# Mutating an antibody Fv against Thorsellia thiosulfate sulfurtransferase

Target, thiosulfate sulfurtransferase from Thorsellia: MTQEFKAIGIEEARKLIEEGAVLLDIRDIQTYQMIRHANALHLTNDSVSHYLTTLEFESPILIVCYHGHSSQNVAQFFAESGFSAVFSVNGGMTAWAQLFPDDCIEGSL

Starting Fv, numbered sequentially along each chain: VH: DVHLQESGPGLVKPSQSLSLTCYVTGYSITSDYFWTWIRQFPGNKLEWMGYISFDGKTSYNPSLKNRISITRDTSKNQFFLKLNSVTAEDTASYYCAARHRRSGGALAYWGQGTTLTVSS VL: QIVLTQSPAIMSASPGEKVTLTCSASSTVSLDLLYWYQQKPGSSPKLWIYSTSKLASGVPARFSGSGSGTSYSLTISSLEAEDGASYFCHQYSNGVYTFGGGTKLEIK

Backbone model:
């Protein structure tokens, strides 16, 4: 049986973050720096090895992109690497920043 | 570190099943890796066939899904490929390979390969 | 599933030349998680470049990898005779691992 991710809505994602889920944002550095979830970590080609080696396999992991489409491929990649609770966020940061702007921050780190 | 070696019959008749064994040494097949079968056709094309994971879960190439079975024997530290209803198009070199669960998809260890010919 | 295309299938070059091998993807490779394998005749493939640009252990510094999105390259800055081999690109998407058709690099 292939390990699979779940696609979830923003309100469910917000609940998981409150419960300790890790949020990984896969958007390019420019869009990530302009506006992002305050708890988001930036998942890039340069950082993916770090997260694969340091995240616990049972930790809930949320993947977010701009609109909720490319995050599904990355979520499937993490699920196929053996992570047991992987989620893709429908609507992406575009919808999240509109619906819950107070969750978000701006500026470079 | 991880060593893999394929073994099989070399020759199989059409409509029969091929069966291959991968012998794993230097690491337990119950830990950390996705234990993978890859084949290489005449003309060099590589095809991923499927894997059995460290925890016994399987994943198969959709093109083979109705014909393929990958199993393991943890007491012997071996995993197996079975491919049913073979034709001449299944003639290839067959490799076992290993991908670490933390490596991001890289197939870091490969066996030497074994050629399997489907001929009447 | 993503189709990886490597052209040409056969390439010839002389020692000392700069050689660039290409791999084109039919759609974006997520996180640029693209891999290269070297295979010499009679041997199994060896992991050569992982994650687009990172050299596997023991790979000479004359090799490099680059690319993003749908276009990836493996470059040899100054070809040596021992570099004659077939080179394959590889990626994962939607539960399936796919390989390019390979480029056979022949030394003149």
């Amino acid at each position: 049986m292939t390990q699979e991710f779940k696609a979830i809505g923003i309100e469910e994602a917000r609940k998981l973050i409150e419960e300790g889920a890790v949020l990984l944002d896969i958007r390019d550095i420019q869009t990530y720096q302009m506006i992002r979830h305050a708890n988001a970590l930036h998942l890039t080609n340069d950082s993916v090895s770090h997260y694969l080696t340091t995240l616990e396999f049972e930790s809930p992991i949320l993947i977010v992109c701009y609109h909720g489409h490319s995050s599904q491929n990355v979520a499937q990649f993490f699920a196929e690497s053996g992570f047991s609770a992987v989620f893709s966020v429908n609507g992406g940061m575009t919808a999240w920043a509109q619906l819950f702007p107070d969750d978000c921050i701006e500026g470079s780190l | 570190d991880v060593h893999l070696q394929e073994s099989g019959p070399g020759l199989v008749k059409p409509s029969q099943s091929l069966s291959l064994t991968c012998y794993v040494t230097g690491y337990s097949i119950t830990s950390d890796y996705f234990w993978t079968w890859i084949r290489q056709f005449p003309g060099n094309k590589l095809e991923w066939m499927g894997y059995i994971s460290f925890d016994g879960k399987t994943s198969y190439n959709p093109s083979l899904k109705n014909r393929i079975s990958i199993t393991r024997d943890t007491s012997k530290n071996q995993f197996f490929l079975k491919l049913n209803s073979v034709t001449a198009e299944d003639t290839a070199s067959y490799y076992c390979a290993a991908r670490h669960r933390r490596s991001g998809g890289a197939l870091a260890y490969w066996g030497q390969g074994t050629t399997l010919t489907v001929s009447s | 599933q993503i189709v990886l295309t490597q052209s040409p299938a056969i390439m010839s070059a002389s020692p000392g030349e700069k050689v660039t091998l290409t791999c084109s993807a039919s759609s974006t490779v997520s996180l640029d998680l693209l891999y290269w394998y070297q295979q010499k005749p009679g041997s199994s493939p060896k992991l050569w470049i992982y994650s687009t640009s990172k050299l596997a252990s023991g790979v000479p510094a004359r090799f490099s990898g680059s690319g993003s999105g749908t276009s990836y390259s493996l470059t040899i800055s100054s070809l040596e005779a021992e570099d004659g081999a077939s080179y394959f690109c590889h990626q994962y998407s939607n539960g399936v691992y796919t390989f390019g058709g390979g480029t056979k690099l022949e030394i003149k």

Nothing here was measured: all structures and effects on binding came from computer prediction.

## CDR-H2 and the CDR-H3 arginines

The first variant combined VH Lys57Leu and VH Arg102Tyr. Lys57 only grazed target Met1 and Gln3, while Arg102 hydrogen-bonded to the backbone of target Leu52, Thr53 and Leu55 and lay against Phe57. Binding was expected to be much weaker than the starting design's, and no reliable complex emerged. Tyrosine cannot reproduce arginine's fan of hydrogen-bond donors, a plausible cause, though Leu57 may have contributed.

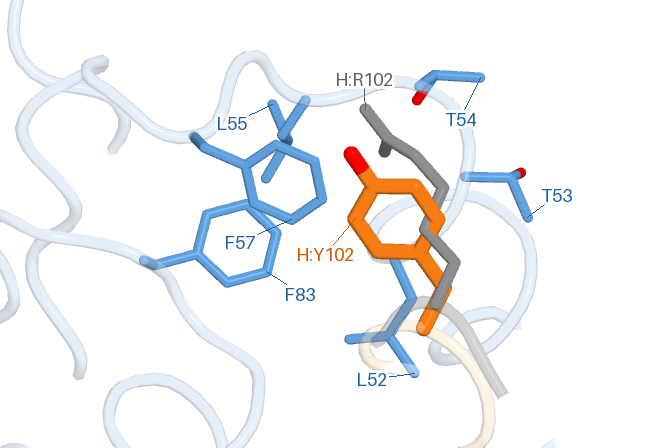
VH Arg102Tyr overlaid on the earlier pose near target Leu52, Thr53, Leu55 and Phe57, with the old side chain gray, the new one orange and target residues blue. Here and below, any dashes link polar atoms that lie close in one sampled model; the text follows the consensus of the predictions, so the two can differ.

VH Thr58Gln changed a residue that brushed target Met1 and Thr2. The substitution was predicted to be neutral for affinity, so the starting sequence remained the working design. Glutamine made the same faint contacts, suggesting that little depended on this side chain.

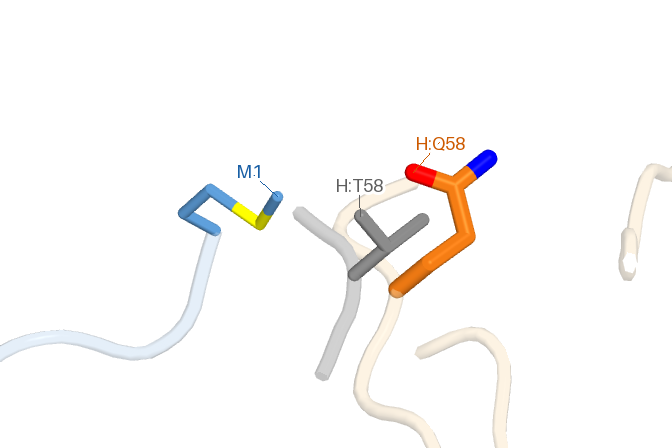
VH Thr58Gln beside target Met1.

Next came VH Phe34Tyr, VH Arg102Lys and VL Ser30Arg. Phe34 rested on target Glu80 and Ser81, Arg102 held the backbone around target Leu52, and Ser30 skimmed target Asn73 and Val74. With these mutations, binding was likely to be far poorer, and the Fv could not be placed with confidence. Lysine keeps the charge but lacks the guanidinium group that can bridge several carbonyls, although any of the three changes could have been responsible.

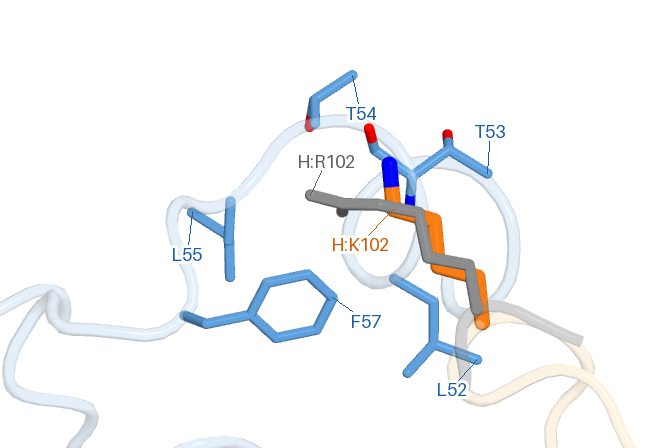
VH Arg102Lys overlaid on the earlier pose near target Leu52, Thr53, Leu55 and Phe57.

VH Arg99Trp was paired with VL Gly95Ser. Arg99 hydrogen-bonded to the backbone of target Glu80, a residue Gly95 scarcely reached. Predicted affinity turned out much lower. Trp99 leaned on target Ser81 and Ser95 hydrogen-bonded to Glu80, but Arg99's bond was gone, as was one between VL Ser51 and target Asn45. Removing a positive charge beside an acidic residue probably cost more than the new contacts returned.

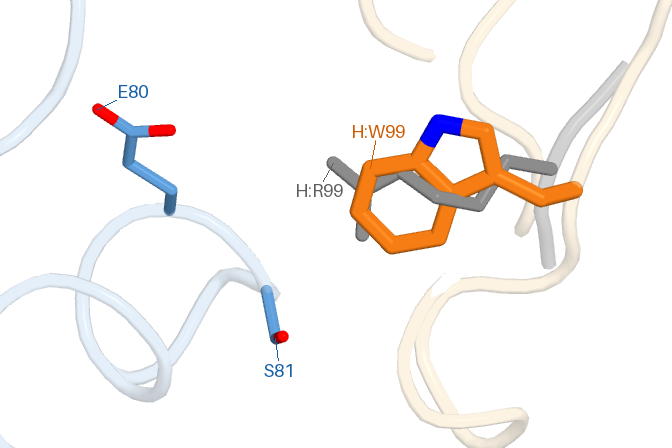
VH Arg99Trp beside target Glu80 and Ser81.

## CDR-L1 and CDR-L3

VL Leu31Ile and VL Asp32Lys changed adjacent residues whose backbones both hydrogen-bonded to target Asn45. Leu31 also nestled among target Ile26, Leu43, Thr44, Val48 and Val74, and Asp32 lay against Asn45. The pair sharply reduced predicted binding and left no dependable pose. Either the altered branching in a mostly hydrophobic pocket or the charge reversal might have disturbed the loop.

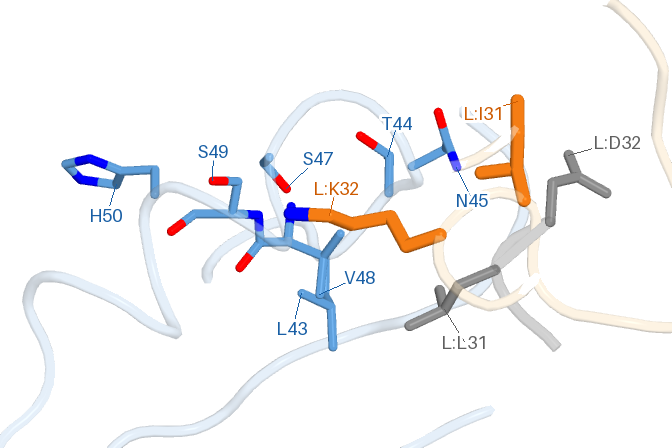
VL Leu31Ile and Asp32Lys overlaid on the earlier pose near target Leu43, Thr44, Asn45 and Val48.

VL Asp32Lys was then tested alone, altering only the residue against target Asn45. Binding was expected to be far weaker than the working design's, again without a trustworthy complex. This mutation was therefore enough to account for the previous result, leaving Ile31's effect unknown. Lysine could in principle make the same backbone bond, so aspartate's size or charge may have helped position the loop.

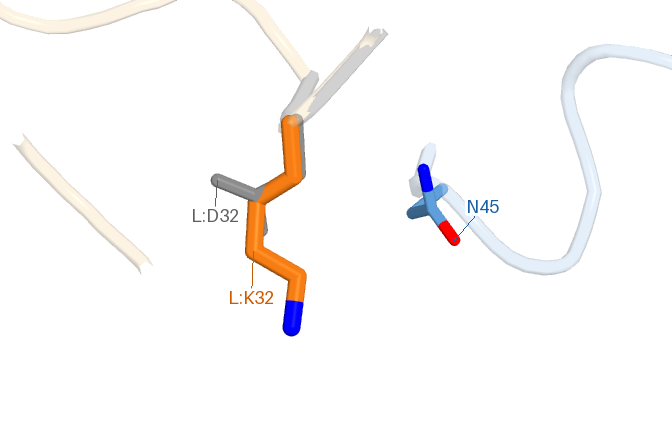
VL Asp32Lys beside target Asn45.

VL Leu33His replaced a side chain that sat against target Phe77. The substitution greatly reduced modelled affinity, and the binding mode became uncertain. A polar imidazole was probably a poor stand-in for an aliphatic group on this hydrophobic surface.

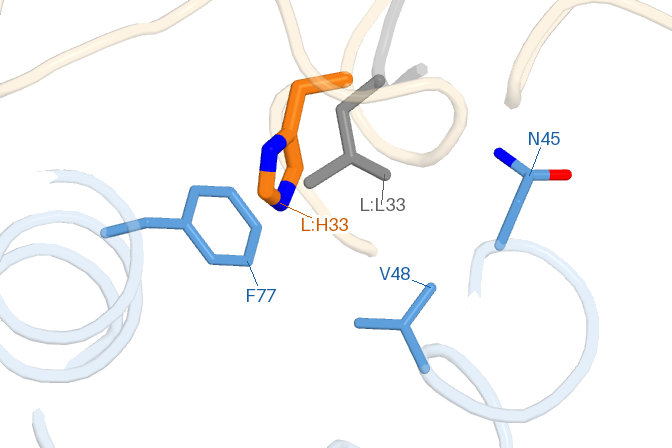
VL Leu33His overlaid on the earlier pose near target Asn45, Val48 and Phe77.

VL Leu33Ile came with VL Tyr92Phe. Both original residues touched target Phe77, and Tyr92 also met Glu80. With both made, binding was likely to be better, and this became the working design. Ile33 additionally reached target Val48, and Phe92 reached Gln76. Target Glu80 gained a salt bridge with VH Arg99, a hydrogen bond with VL Tyr97 and closer contact with VH Tyr51. A snugger nonpolar fit around Phe77 may have settled these neighbors, but neither mutation could be credited alone.

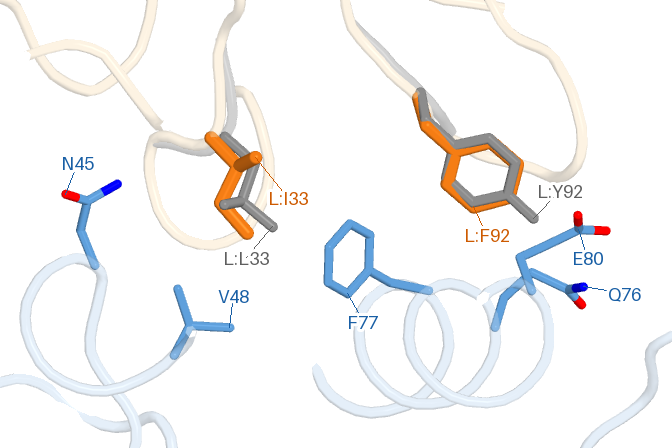
VL Tyr92Phe and Leu33Ile near target Val48, Gln76, Phe77 and Glu80.

## CDR-H3 and the surrounding loops

VH Thr58Gln returned alongside VH Gly104Gln and VL Tyr97Trp. By now Thr58's backbone hydrogen-bonded to target Thr2. Gly104 had only marginal contact with target Leu52, Phe77 and Ser81, and Tyr97 hydrogen-bonded to Glu80. Computed affinity came out higher, and all three mutations joined the working design.

Gln104 hydrogen-bonded to target Ser49, including its backbone, and lay along Ser49 and Leu52. Gln58 formed a backbone-to-backbone bond with target Met1, while Trp97 gave up the Glu80 bond and only brushed Phe77 and Glu80. Filling the space beside glycine with a polar side chain seemed the likeliest benefit, though it was not tested separately.

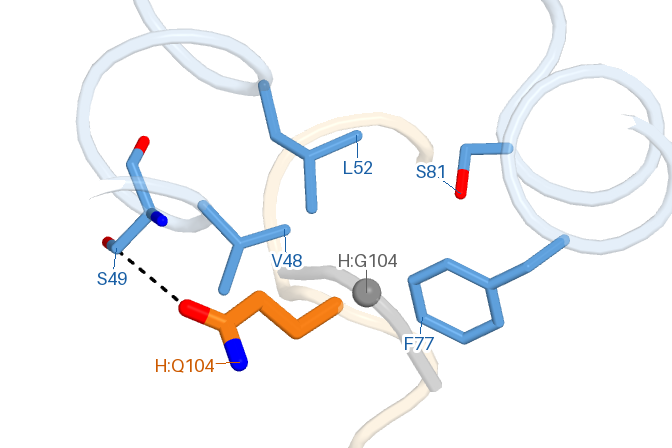
VH Gly104Gln near target Val48, Ser49, Leu52, Phe77 and Ser81.

VH Phe34Gly removed a ring that rested on target Ser81. The modelled effect was a large drop in binding. Gly34 made no lasting contact, and both the VH Arg99 salt bridge to target Glu80 and the VH Arg102 bond to target Leu55 disappeared. New contacts from VH Tyr51 and Ser59 to target Glu80, and from VH Phe54 to target Phe57, did not compensate. The ring may have braced the surrounding interface.

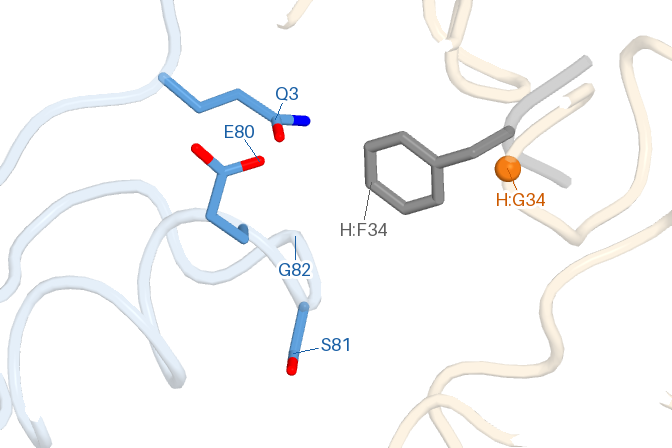
VH Phe34Gly near target Gln3, Glu80, Ser81 and Gly82.

VH Gly105Ser was combined with VL Leu31Ser. Gly105 lightly touched target Phe77, and Leu31 filled the pocket between target Ile26, Leu43, Val48 and Val74. Expected binding was much weaker than the working design's, with no convincing docked structure. Small, polar serine would leave that pocket largely empty, although crowding at VH position 105 could also have mattered.

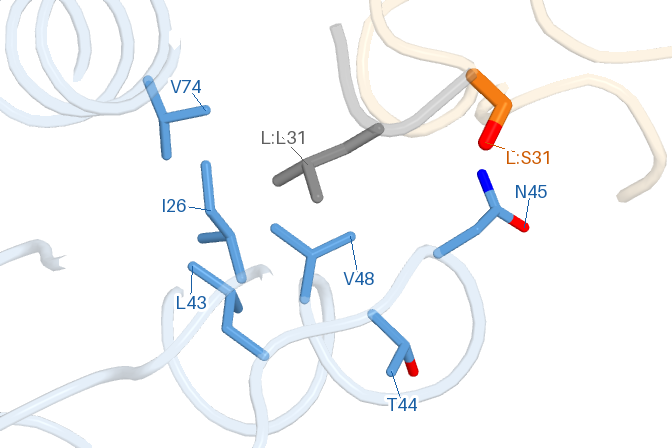
VL Leu31Ser overlaid on the earlier pose near target Ile26, Leu43, Val48 and Val74.

Another variant carried VH Arg102Phe, VL Asp32Gln and VL Phe92Ser. Arg102 bonded to the backbone of target Leu52 and Leu55, Asp32's backbone bonded to target Asn45, and Phe92 covered target Gln76, Phe77 and Glu80. Together the substitutions severely reduced predicted affinity, and the pose was unresolved. Phenylalanine has no side-chain donors and serine offers little packing surface, but with three sites changed the cause could not be narrowed down.

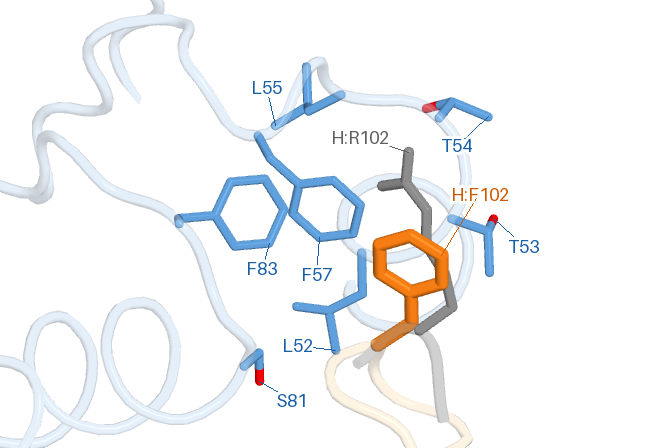
VH Arg102Phe overlaid on the earlier pose near target Leu52, Thr53, Leu55 and Phe57.

VH Ala108Asn altered a CDR-H3 residue with no persistent target contact. With this mutation, binding was likely to be better, and it was carried into the working design. Asn108 also stayed clear of the target, yet packing appeared between VH Gln104 and target Thr53, VL Asp32 and target Asn45, and VL Trp97 and target Phe77. No direct contact explained the gain, which may have reflected a shift in the loop.

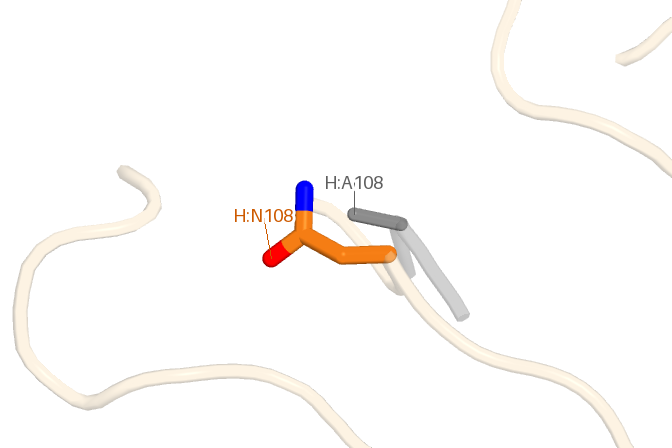
VH Ala108Asn, with no target residue close enough to draw.

## Contacts with target Asn45, Phe77 and Glu80

VH Tyr51Trp, VL Leu31Arg and VL Asp32Ser were made together. Tyr51 touched target Gln3 and hydrogen-bonded to Glu80, Leu31 occupied its pocket, and Asp32 lay against target Asn45. Predicted affinity ended up far lower, and no credible complex formed. Putting arginine's charge in a hydrophobic pocket was a likely problem, as was losing the tyrosine hydroxyl, but neither was isolated.

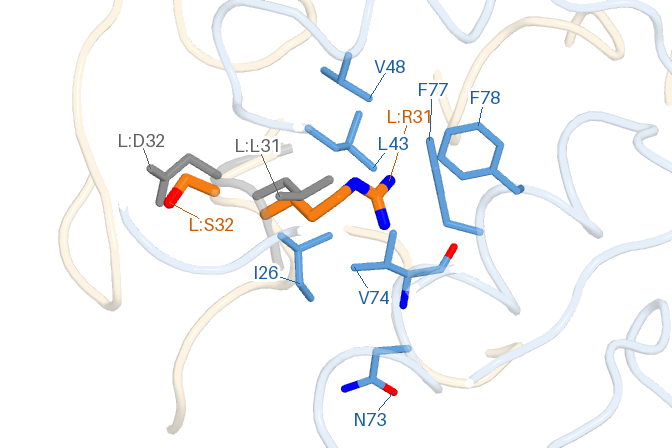
VL Leu31Arg and Asp32Ser overlaid on the earlier pose near target Ile26, Leu43, Val48 and Val74.

VL Ile33Lys and VL Phe92His changed two residues in contact with target Phe77, the latter also touching Gln76 and Glu80. The variant cut modelled binding heavily relative to the working design and left the Fv's position in doubt. As with VL Leu33His, polar groups probably suited this surface poorly.

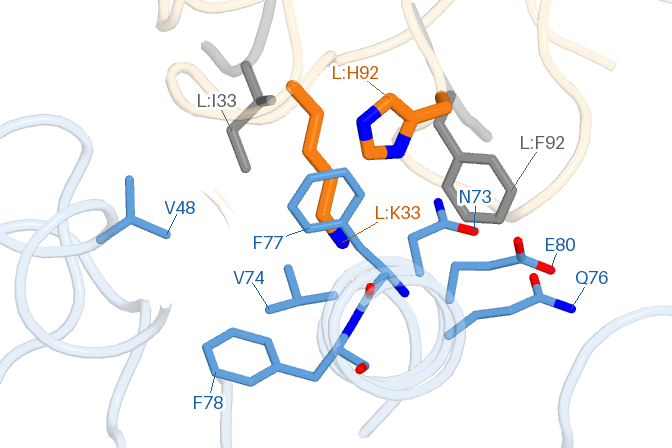
VL Phe92His and Ile33Lys overlaid on the earlier pose near target Val48, Gln76, Phe77 and Glu80.

## What the target wants from a binder

The best design carried VH Thr58Gln, Gly104Gln and Ala108Asn with VL Leu33Ile, Tyr92Phe and Tyr97Trp. Its interface was modelled confidently, and its predicted binding was far better than at the start.

Final sequence: VH: DVHLQESGPGLVKPSQSLSLTCYVTGYSITSDYFWTWIRQFPGNKLEWMGYISFDGKQSYNPSLKNRISITRDTSKNQFFLKLNSVTAEDTASYYCAARHRRSQGALNYWGQGTTLTVSS VL: QIVLTQSPAIMSASPGEKVTLTCSASSTVSLDILYWYQQKPGSSPKLWIYSTSKLASGVPARFSGSGSGTSYSLTISSLEAEDGASYFCHQFSNGVWTFGGGTKLEIK

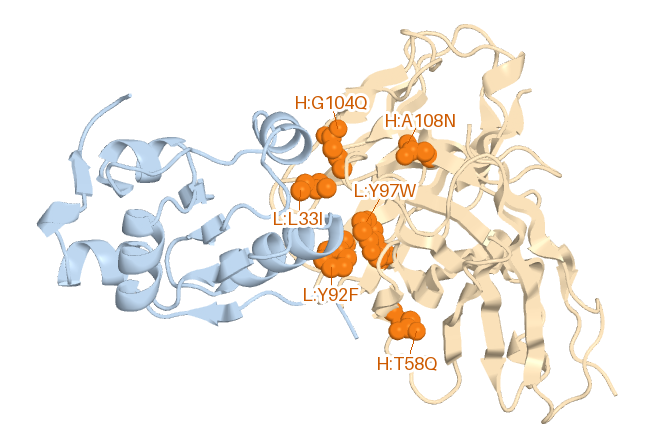
The final complex, with the target pale blue, the binder pale orange and side chains that differ from the start shown as orange spheres.

The predictions favored nonpolar side chains on the target's hydrophobic surface: VL Leu31 in the pocket around target Ile26, Leu43, Val48 and Val74, and aliphatic VL Ile33 with aromatic VL Phe92 against target Phe77. They also favored keeping the VH Phe34 ring by target Ser81 and VL Asp32 at target Asn45.

Around that surface, the preferred designs supplied hydrogen-bond donors: VH Arg99 and Tyr51 for target Glu80, VH Arg102 for the backbone of target Leu52 and Leu55, and VH Gln104 for target Ser49. VH Asn108 appeared to help indirectly.

The clearest things to avoid, each tested alone, were lysine at VL 32, histidine at VL 33 and glycine at VH 34. Every variant replacing VH Arg99, VH Arg102 or VL Leu31 was also predicted to bind far worse, though all of those carried other mutations too.